The starting design is an antibody Fv modelled against a fimbrial-type adhesion domain-containing protein from Yersiniaceae. It sits across several strands and their neighbouring loops, using CDR-H1, H2, H3, L1 and L3. All structures and effects described here are model predictions, plausible but unverified by measurement.

Target: MFLRTGDNTLSGQLNYGVYVDTTRPQAGTYNLNFYLGKYQGSFTPVSHALNVRLTACTVTTPSQIRFGTVDAGSVAPVISPDSGIDLACNGRAPTVNVSYSAQAVSPTQTSSQLVMSNGQNQAQGTVRGFIGNGADADVGCNDAATSIHFGSPAKSLLANAASNQSHTIPLKWVLCPNATPVLGEGRASATLDIIWQ

Starting design: VH: QVQLQESGPGLVKPSETLSLTCTVSGGSISGYRWSWIRQPPGKGLEWIGYITSEGFTRYNPSLRSRVTISVDTSKNQFSLKLSSVTAADTAVYYCARVERNKESGNSYLDIWGQGTMVTVSS VL: DIQMTQSPSSLSASVGDRVTITCQASQDIDSYLNWYQQKPGKAPKLLIYDATSLQTGVPSRFSGSGSGTDFTFTISSLQPEDIATYYCQQNFNGPWTFGLGTKVDIK

A model of the two together, with the target as the first chain:
């Protein structure tokens, strides 16, 4: 099927199948390249990314962490409620590897400190995140090395974890208020990407 | 139908290590946190700590130097060790499942074992 | 550590009475408060989580309210089987802590 001169659109459906050799399955992104013919012997290149995963996980994370009300002038660290990242995994592979990366949305003071600001962009303090083994420690405002580093390459959380079961990875946040109080509701934001293979 | 049962010695000598095991039946240990709580006779409840099936732990700071919680997923069990015990460690010890509201992050102890009395005596 | 102050420490009421127990946190804990019932010689049982949410299988005469620092637990019509000690518990941050309990008896 094709359009002739004077038509504004050409549409059609191409059905194709992909054979996957199941004797050596490998997770990854596979670029499938084929040519879609418009006219005799003339083909337009088409690329599709096929993402092959041996294990599928459903990830549940908190969308918001609330520190509550902090007394004006207090510099004591405020630890968030305990939270976590829940994975419900299934698949053909016996194990799964889980990693994370993080990106700051709010300004940062350092690679591991988000700036918390009120609605007028006045800094009220800094926030550190702790995940996995870092969240098991008695963490505070000076624990830079074990904290989440925003903009860093992905870091391992679980290696060779059992597939076909649920996993919980601890998550904890610490608010470090500034000595000079700045009133108002404070916010800081980051994205946390969970990757499994 | 999930049930938790504590087991271990009821009597421990001072300075020794208290060791307890919680066996989970009727459900999987994966996907939850598992906690130990104690209650001295006639007194209130004290949280000891928890562990996940992946081995992540959190301990009450007051006990952290003496406490170890571990998990054996192949046996569907988790355990408590409390070192250097004194008479102040005499209590009923409970194991409990930690459930979590995934939206709010609130944690709560939704299933408890029946408890086991541990006496520390010279 | 967050301290949880329960009031009263004990009370006696008649069957059918409305019973109110209060719990005050030493700092704002949002709604990260749970209520447990412990009958003599038994393990605690979860009644209320998230300050207001009734656990599955718990009778509707039990309810919870409040947020921030001040929380209330109510039994709308006391029954003989409600003789127990009731504990509030926070899990907002620090070590998880319980109130000292409120013992409820029948007159």
């Amino acid at each position: 099927m094709f359009l002739r001169t004077g038509d504004n659109t050409l549409s059609g459906q191409l059905n194709y199948g992909v054979y996957v050799d199941t004797t050596r399955p490998q997770a990854g992104t596979y670029n499938l390249n084929f040519y879609l013919g418009k006219y005799q012997g003339s083909f337009t290149p088409v690329s599709h990314a096929l993402n092959v995963r041996l294990t599928a996980c459903t990830v549940t994370t908190p969308s918001q962490i609330r520190f509550g009300t902090v007394d004006a002038g207090s510099v004591a660290p405020v630890i968030s409620p305990d939270s976590g990242i829940d994975l419900a995994c299934n698949g053909r592979a016996p194990t799964v590897n889980v990693s994370y990366s993080a990106q700051a949305v709010s300004p940062t003071q350092t690679s591991s400190q988000l700036v918390m600001s009120n609605g007028q962009n006045q800094a009220q303090g800094t926030v550190r995140g702790f995940i996995g083994n870092g969240a098991d420690a008695d963490v505070g405002c000076n624990d830079a090395a074990t904290s989440i580093h925003f903009g860093s390459p992905a870091k391992s959380l679980l290696a060779n974890a059992a597939s076909n079961q649920s996993h919980t990875i601890p998550l904890k946040w610490v608010l470090c208020p500034n000595a000079t109080p700045v009133l108002g509701e404070g916010r800081a934001s980051a994205t946390l990407d969970i990757i499994w293979q | 139908q999930v049930q938790l049962q504590e087991s271990g010695p009821g009597l421990v000598k001072p300075s020794e290590t208290l060791s307890l095991t919680c066996t989970v039946s009727g459900g999987s240990i994966s996907g939850y946190r598992w906690s130990w709580i104690r209650q001295p006779p006639g007194k209130g409840l004290e949280w000891i700590g928890y562990i996940t099936s992946e081995g992540f732990t959190r301990y009450n700071p007051s006990l952290r130097s003496r406490v170890t919680i571990s998990v054996d997923t192949s046996k569907n069990q988790f355990s408590l060790k409390l070192s250097s015990v004194t008479a102040a460690d005499t209590a009923v010890y409970y194991c409990a499942r930690v459930e979590r509201n995934k939206e709010s992050g609130n944690s709560y102890l939704d299933i408890w074992g029946q408890g086991t009395m541990v006496t520390v005596s010279s | 550590d967050i301290q949880m102050t329960q009031s009263p420490s004990s009370l006696s009421a008649s069957v059918g009475d409305r019973v109110t127990i209060t719990c005050q946190a030493s700092q704002d804990i949002d709604s990260y408060l749970n209520w447990y019932q412990q009958k003599p010689g038994k393990a605690p049982k979860l009644l209320i989580y998230d300050a207001t949410s009734l656990q599955t299988g718990v009778p509707s005469r039990f309810s919870g309210s409040g947020s921030g620092t001040d929380f209330t637990f109510t039994i709308s019509s006391l029954q003989p089987e409600d003789i127990a000690t009731y504990y509030c518990q926070q899990n907002f941050n620090g070590p998880w802590t319980f109130g000292l309990g409120t013992k409820v008896d029948i007159k």

Residues are numbered sequentially along each chain, not by an antibody scheme. H: and L: mark the binder's heavy and light chains, and unprefixed residues belong to the target. The heavy chain meets the acidic D82 and D86 and a largely nonpolar patch around L158, I169 and P170, while the light chain lies against R66, T69, I79 and P81.

The first design carries H:Y50->K in CDR-H2, where the tyrosine hydrogen-bonds to D82. Compared with the start, it shows a large loss of predicted affinity. No reliable pose emerges. Lysine complements the aspartate's charge, but its flexible chain probably cannot replace a rigid ring holding a hydroxyl in position.

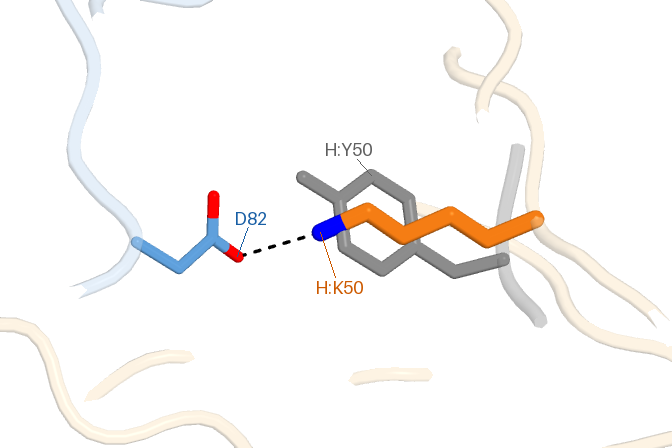
H:Y50->K near target D82, with the old side chain in gray, the new one in orange and target residues in blue. The close-ups each come from a single predicted structure, whose polar contacts are dashed; the text counts only contacts that most of the models share.

H:R58->N replaces a CDR-H2 arginine that forms a salt bridge with D82 but also lies near the like-charged K172. Predicted binding stays about level, and arginine is kept. Asparagine only grazes D82, D136 and K172, and framework H:R64 stops packing against D138. Relief of the repulsion may offset the lost salt bridge.

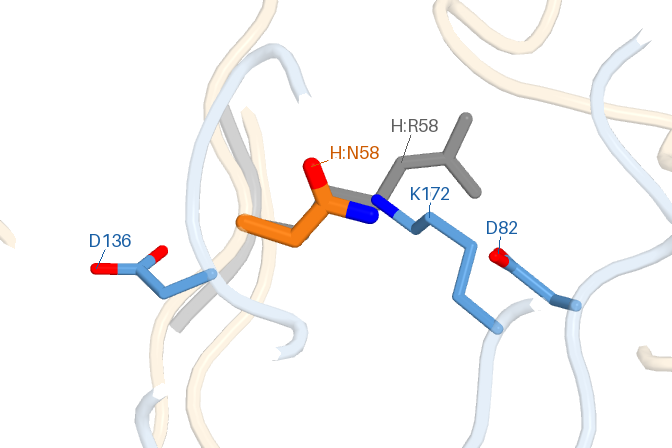
H:R58->N with target D82, D136 and K172.

L:N91->Y changes a CDR-L3 residue in marginal contact with P81 and D82. Introducing it decreases predicted affinity. The model cannot place this design with confidence, perhaps because the ring needs more room than the position offers.

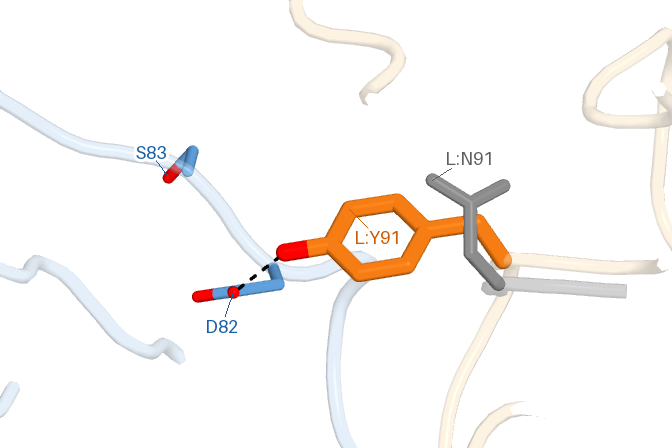
L:N91->Y with target D82 and S83.

In the same loop, L:N93->D alters an asparagine that packs against I79 and hydrogen-bonds to its backbone. Relative to the start, the computed loss of affinity is large. The pose is uncertain, but aspartate lacks the amide's hydrogen-bond donor and brings charge to a nonpolar neighbour, either of which could be costly.

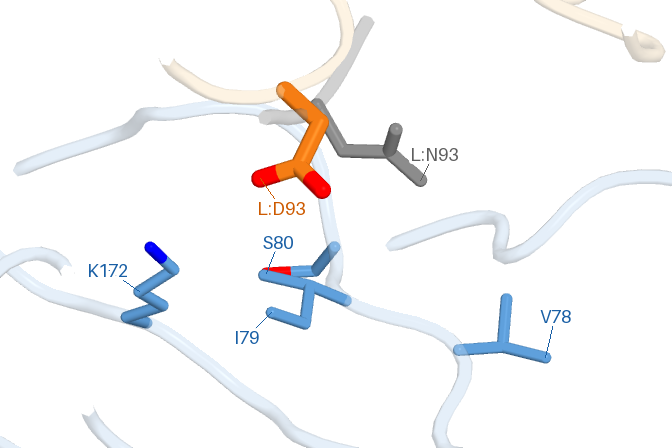
L:N93->D with target V78, I79, S80 and K172.

H:F56->Y adds a hydroxyl to the CDR-H2 ring that rests on G132, N133, L158, I169 and P170. Modelled binding drops. No dependable pose results; the polar tip may fit poorly into this largely hydrophobic patch.

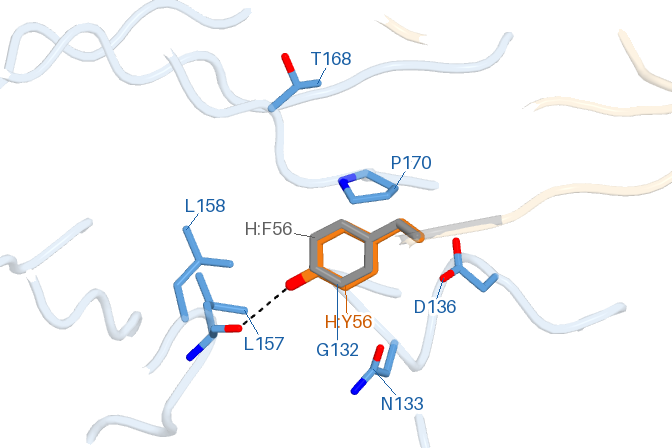
H:F56->Y with nearby target residues, including L158 and P170.

L:Y32->W enlarges the CDR-L1 aromatic that packs against P81. The substitution lowers expected affinity. With no well-defined pose, the cause is unclear, although the wider indole may not stack on the proline as tyrosine does.

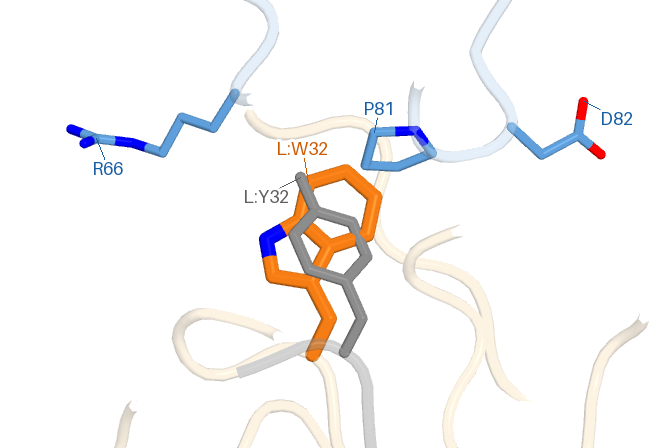
L:Y32->W with target R66, P81 and D82.

H:Y108->W changes a CDR-H3 residue that makes no persistent contact with the target. Against the start, this design shows a large gain in predicted affinity and becomes the best design so far. Tryptophan makes no lasting contact either, but other residues shift. H:T52 now packs against T168, H:R58 trades packing on D82 for packing and a backbone hydrogen bond at A135, and H:R100 leaves G84. The effect appears indirect, possibly through better support of the binding loops. Subsequent designs retain H:W108.

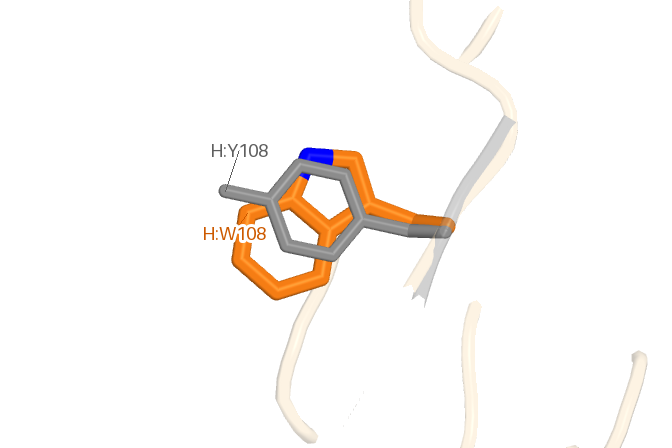
H:Y108->W, with no target residue close enough to be drawn.

On this background, H:Y50->E replaces the hydrogen-bond partner of D82 with an acid. Predicted binding falls. Glutamate finds no steady partner, H:R33 loses its hydrogen bond to the S83 backbone, and the H:T52 packing and H:R58 bond to A135 disappear. Repulsion from D82 is plausible, but since lysine also loses, the tyrosine's shape and neutral hydroxyl probably matter beyond charge.

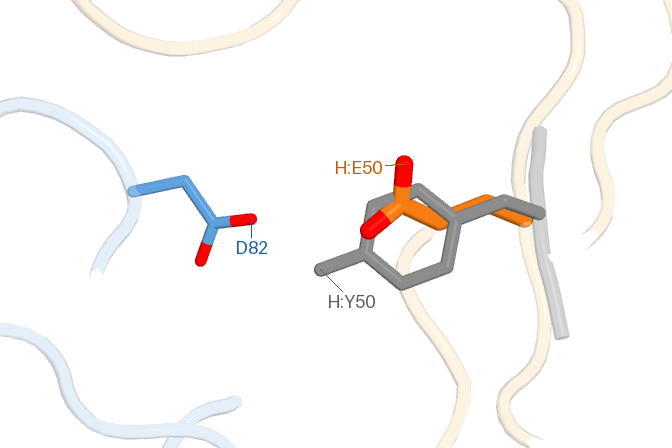
H:Y50->E with target D82.

H:R100->Y removes a CDR-H3 arginine that forms a salt bridge with D86 and a hydrogen bond with T168. It sharply decreases computed affinity. Tyrosine still hydrogen-bonds to D86, and H:K102 picks up a salt bridge there, but the contacts of H:T52 with T168 and H:R58 with A135 are lost. Arginine's ability to link D86 and T168 seems hard to replace.

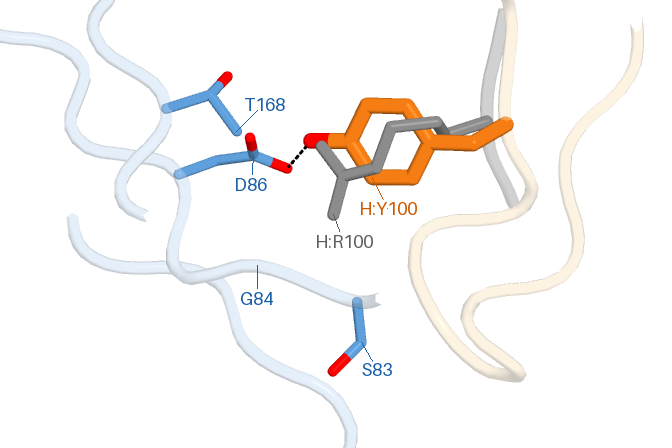
H:R100->Y with target S83, G84, D86 and T168.

H:R58->W replaces an arginine that now hydrogen-bonds to the A135 backbone and packs against A135, D136 and P170, still near K172. Compared with the best design so far, predicted affinity is essentially unchanged, so arginine stays. Tryptophan lies against D82, A137 and K172 instead. Together with the asparagine result, this suggests a tolerant position with no indispensable contact.

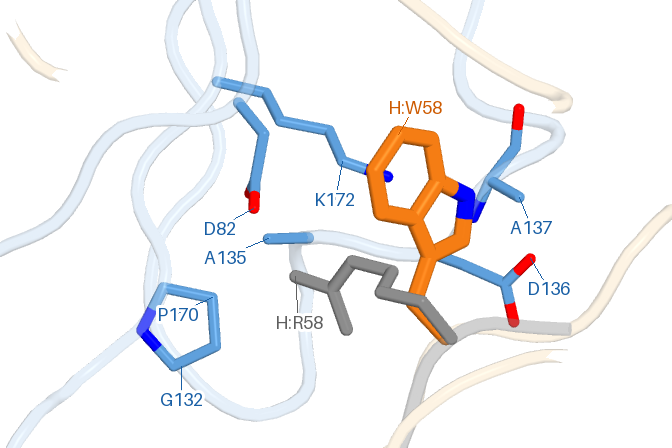
H:R58->W with nearby target residues, including D82, A135, A137 and K172.

H:E54->D shortens a CDR-H2 acid that packs against L158 and H167 and hydrogen-bonds to H167 and the T168 backbone. Modelled binding rises greatly, making this the best design so far. Aspartate keeps the L158 and H167 contacts and gives up the T168 bond, while H:E103 in CDR-H3 gains packing against P62 and S63. The shorter, less flexible side chain may hold H167 at lower cost and let the Fv seat better. Both H:D54 and H:W108 are carried forward.

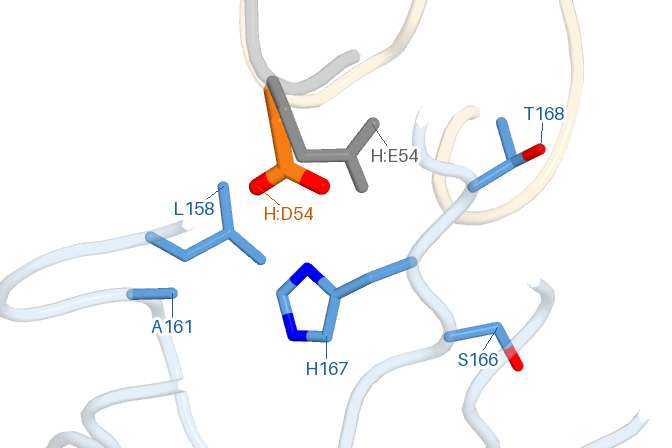
H:E54->D with nearby target residues, including L158, H167 and T168.

H:R100->S puts a small polar residue in place of the arginine linking D86 and T168. The substitution decreases predicted affinity. Serine makes no stable contact, and although H:K102 again forms a salt bridge with D86, H:R33 loses its S83 bond and H:E103 loses part of its hold on P62 and S63. Both replacements thus point to a need for a long, positively charged side chain, though the contacts do not explain why tyrosine costs more.

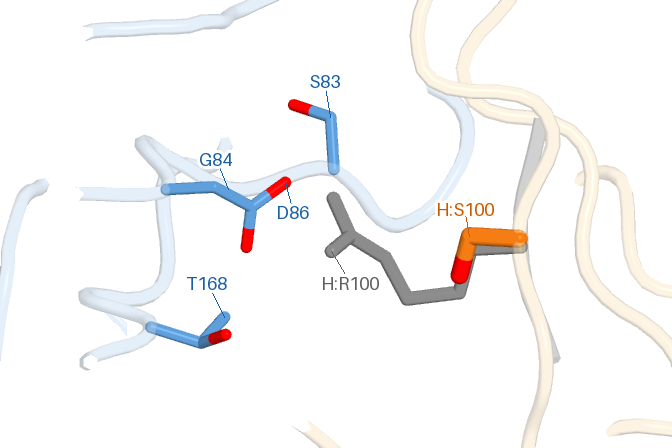
H:R100->S with target S83, G84, D86 and T168.

H:F56->L swaps the ring covering G132, N133, L158, I169 and P170 for an aliphatic side chain. Relative to the best design so far, expected affinity is about the same, and phenylalanine is retained. Leucine keeps L158, I169 and P170. H:T52 gains packing on P170 and the H:Y59 backbone bonds to D136, while H:E103 stops packing on P62 and S63. Hydrophobicity appears to matter more here than aromaticity.

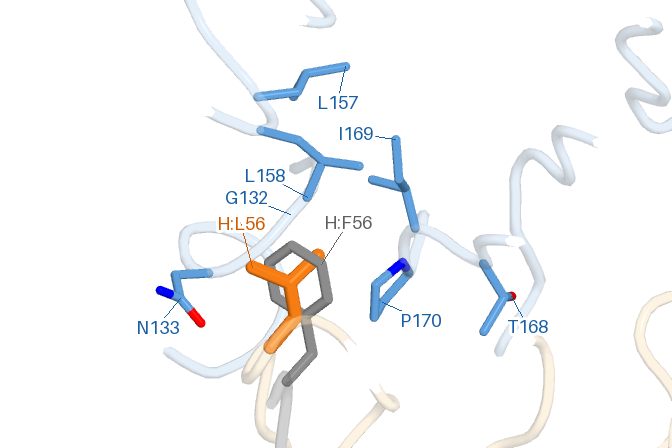
H:F56->L with nearby target residues, including L158, I169 and P170.

H:T52->V exchanges a hydroxyl for a methyl group on the CDR-H2 residue that packs against T168. Predicted binding drops. Valine scarcely reaches T168, and two hydrogen bonds vanish: the backbone bond between H:G31 and S166, and that between H:R100 and T168. Because the side chains are similar in shape, the hydroxyl probably helps to position the surrounding loops.

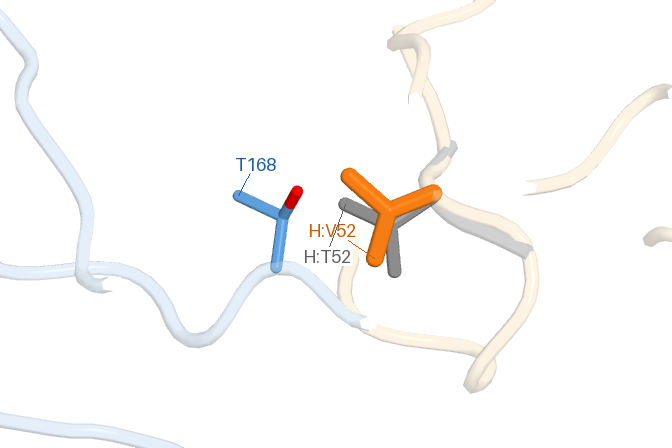
H:T52->V with target T168.

H:K102->G removes a CDR-H3 side chain that packs against T60 and D86. This lowers computed affinity. Glycine only brushes T60, T61, P62 and D86, and neighbouring H:E103 loses its P62 packing and its hydrogen bonds to S63. Lost surface contact and a more flexible loop may both contribute.

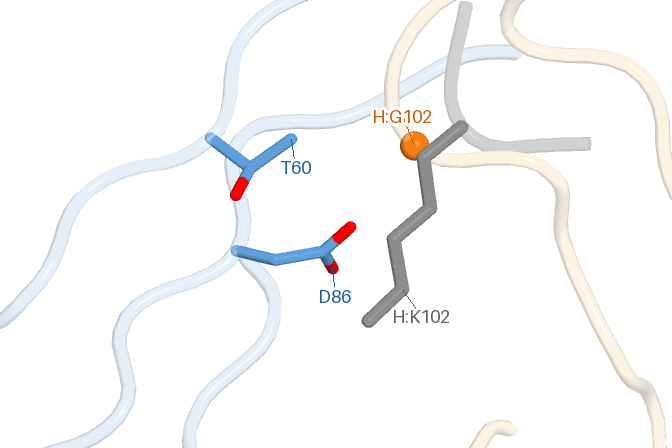
H:K102->G with target T60 and D86.

H:F56->I places a branched side chain where phenylalanine spans G132, N133, L158, I169 and P170. Compared with the best design so far, there is no clear change in predicted affinity, and phenylalanine remains. Isoleucine keeps all these contacts except L158, and H:T52 again reaches P170. The patch seems to accept several purely nonpolar shapes, consistent with tyrosine's hydroxyl being the liability.

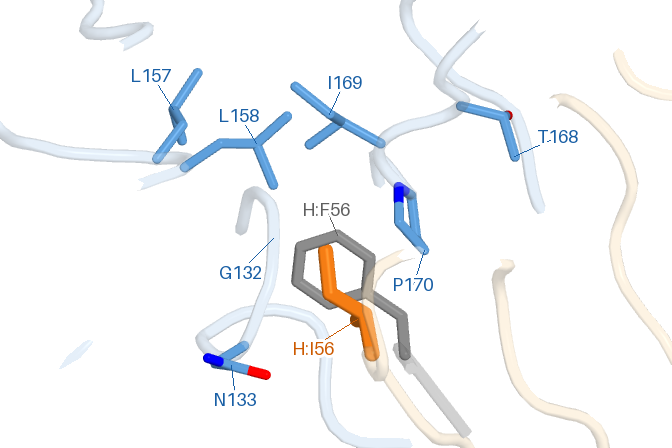
H:F56->I with nearby target residues, including G132, N133, I169 and P170.

H:D54->I replaces the aspartate that packs against L158 and H167 and hydrogen-bonds to the histidine. Modelled binding falls steeply. The design has no trustworthy pose. Despite the nearby leucine, this position probably needs a polar partner for H167, which both acids provide and isoleucine cannot.

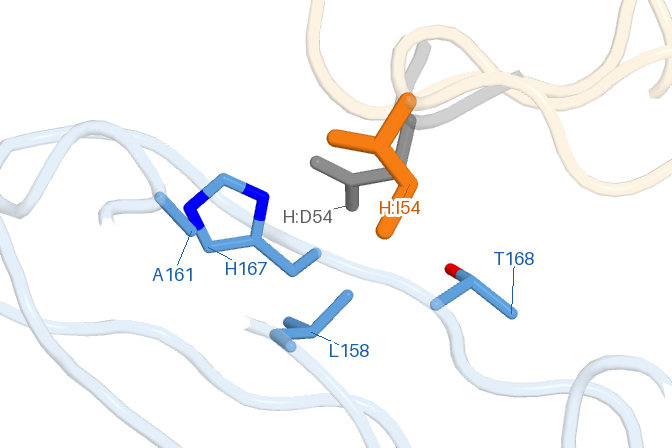
H:D54->I with target L158, A161, H167 and T168.

The best design overall combines H:Y108->W and H:E54->D. It has a confidently modelled interface and is predicted to bind far better than the start.

Final design: VH: QVQLQESGPGLVKPSETLSLTCTVSGGSISGYRWSWIRQPPGKGLEWIGYITSDGFTRYNPSLRSRVTISVDTSKNQFSLKLSSVTAADTAVYYCARVERNKESGNSWLDIWGQGTMVTVSS VL: DIQMTQSPSSLSASVGDRVTITCQASQDIDSYLNWYQQKPGKAPKLLIYDATSLQTGVPSRFSGSGSGTDFTFTISSLQPEDIATYYCQQNFNGPWTFGLGTKVDIK

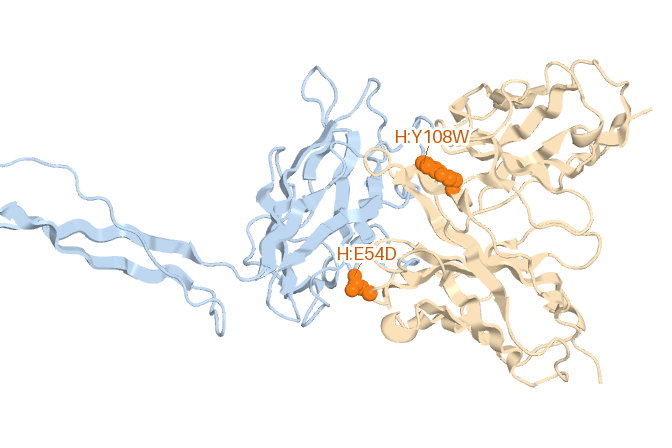
The final complex, with the target in pale blue, the binder in pale orange and the side chains that differ from the start as orange spheres.

For this target, the predictions favor tyrosine at H:50 to hydrogen-bond with D82, arginine at H:100 to link D86 and T168, and a short acid at H:54 facing H167. The patch around L158, I169 and P170 suits a purely nonpolar H:56, whether phenylalanine, leucine or isoleucine. Threonine at H:52, lysine at H:102 and tryptophan at H:108 appear to support the surrounding contacts, the last without steadily touching the target, while H:58 tolerates varied side chains. On the light chain, tyrosine at L:32 is favored against P81 and asparagine at L:93 against I79. The predictions argue against the charged replacements tried at H:50 and L:93, larger side chains at L:32 and L:91, a hydroxyl at H:56, nonpolar residues at H:52 and H:54, and removal of the long basic side chains at H:100 and H:102.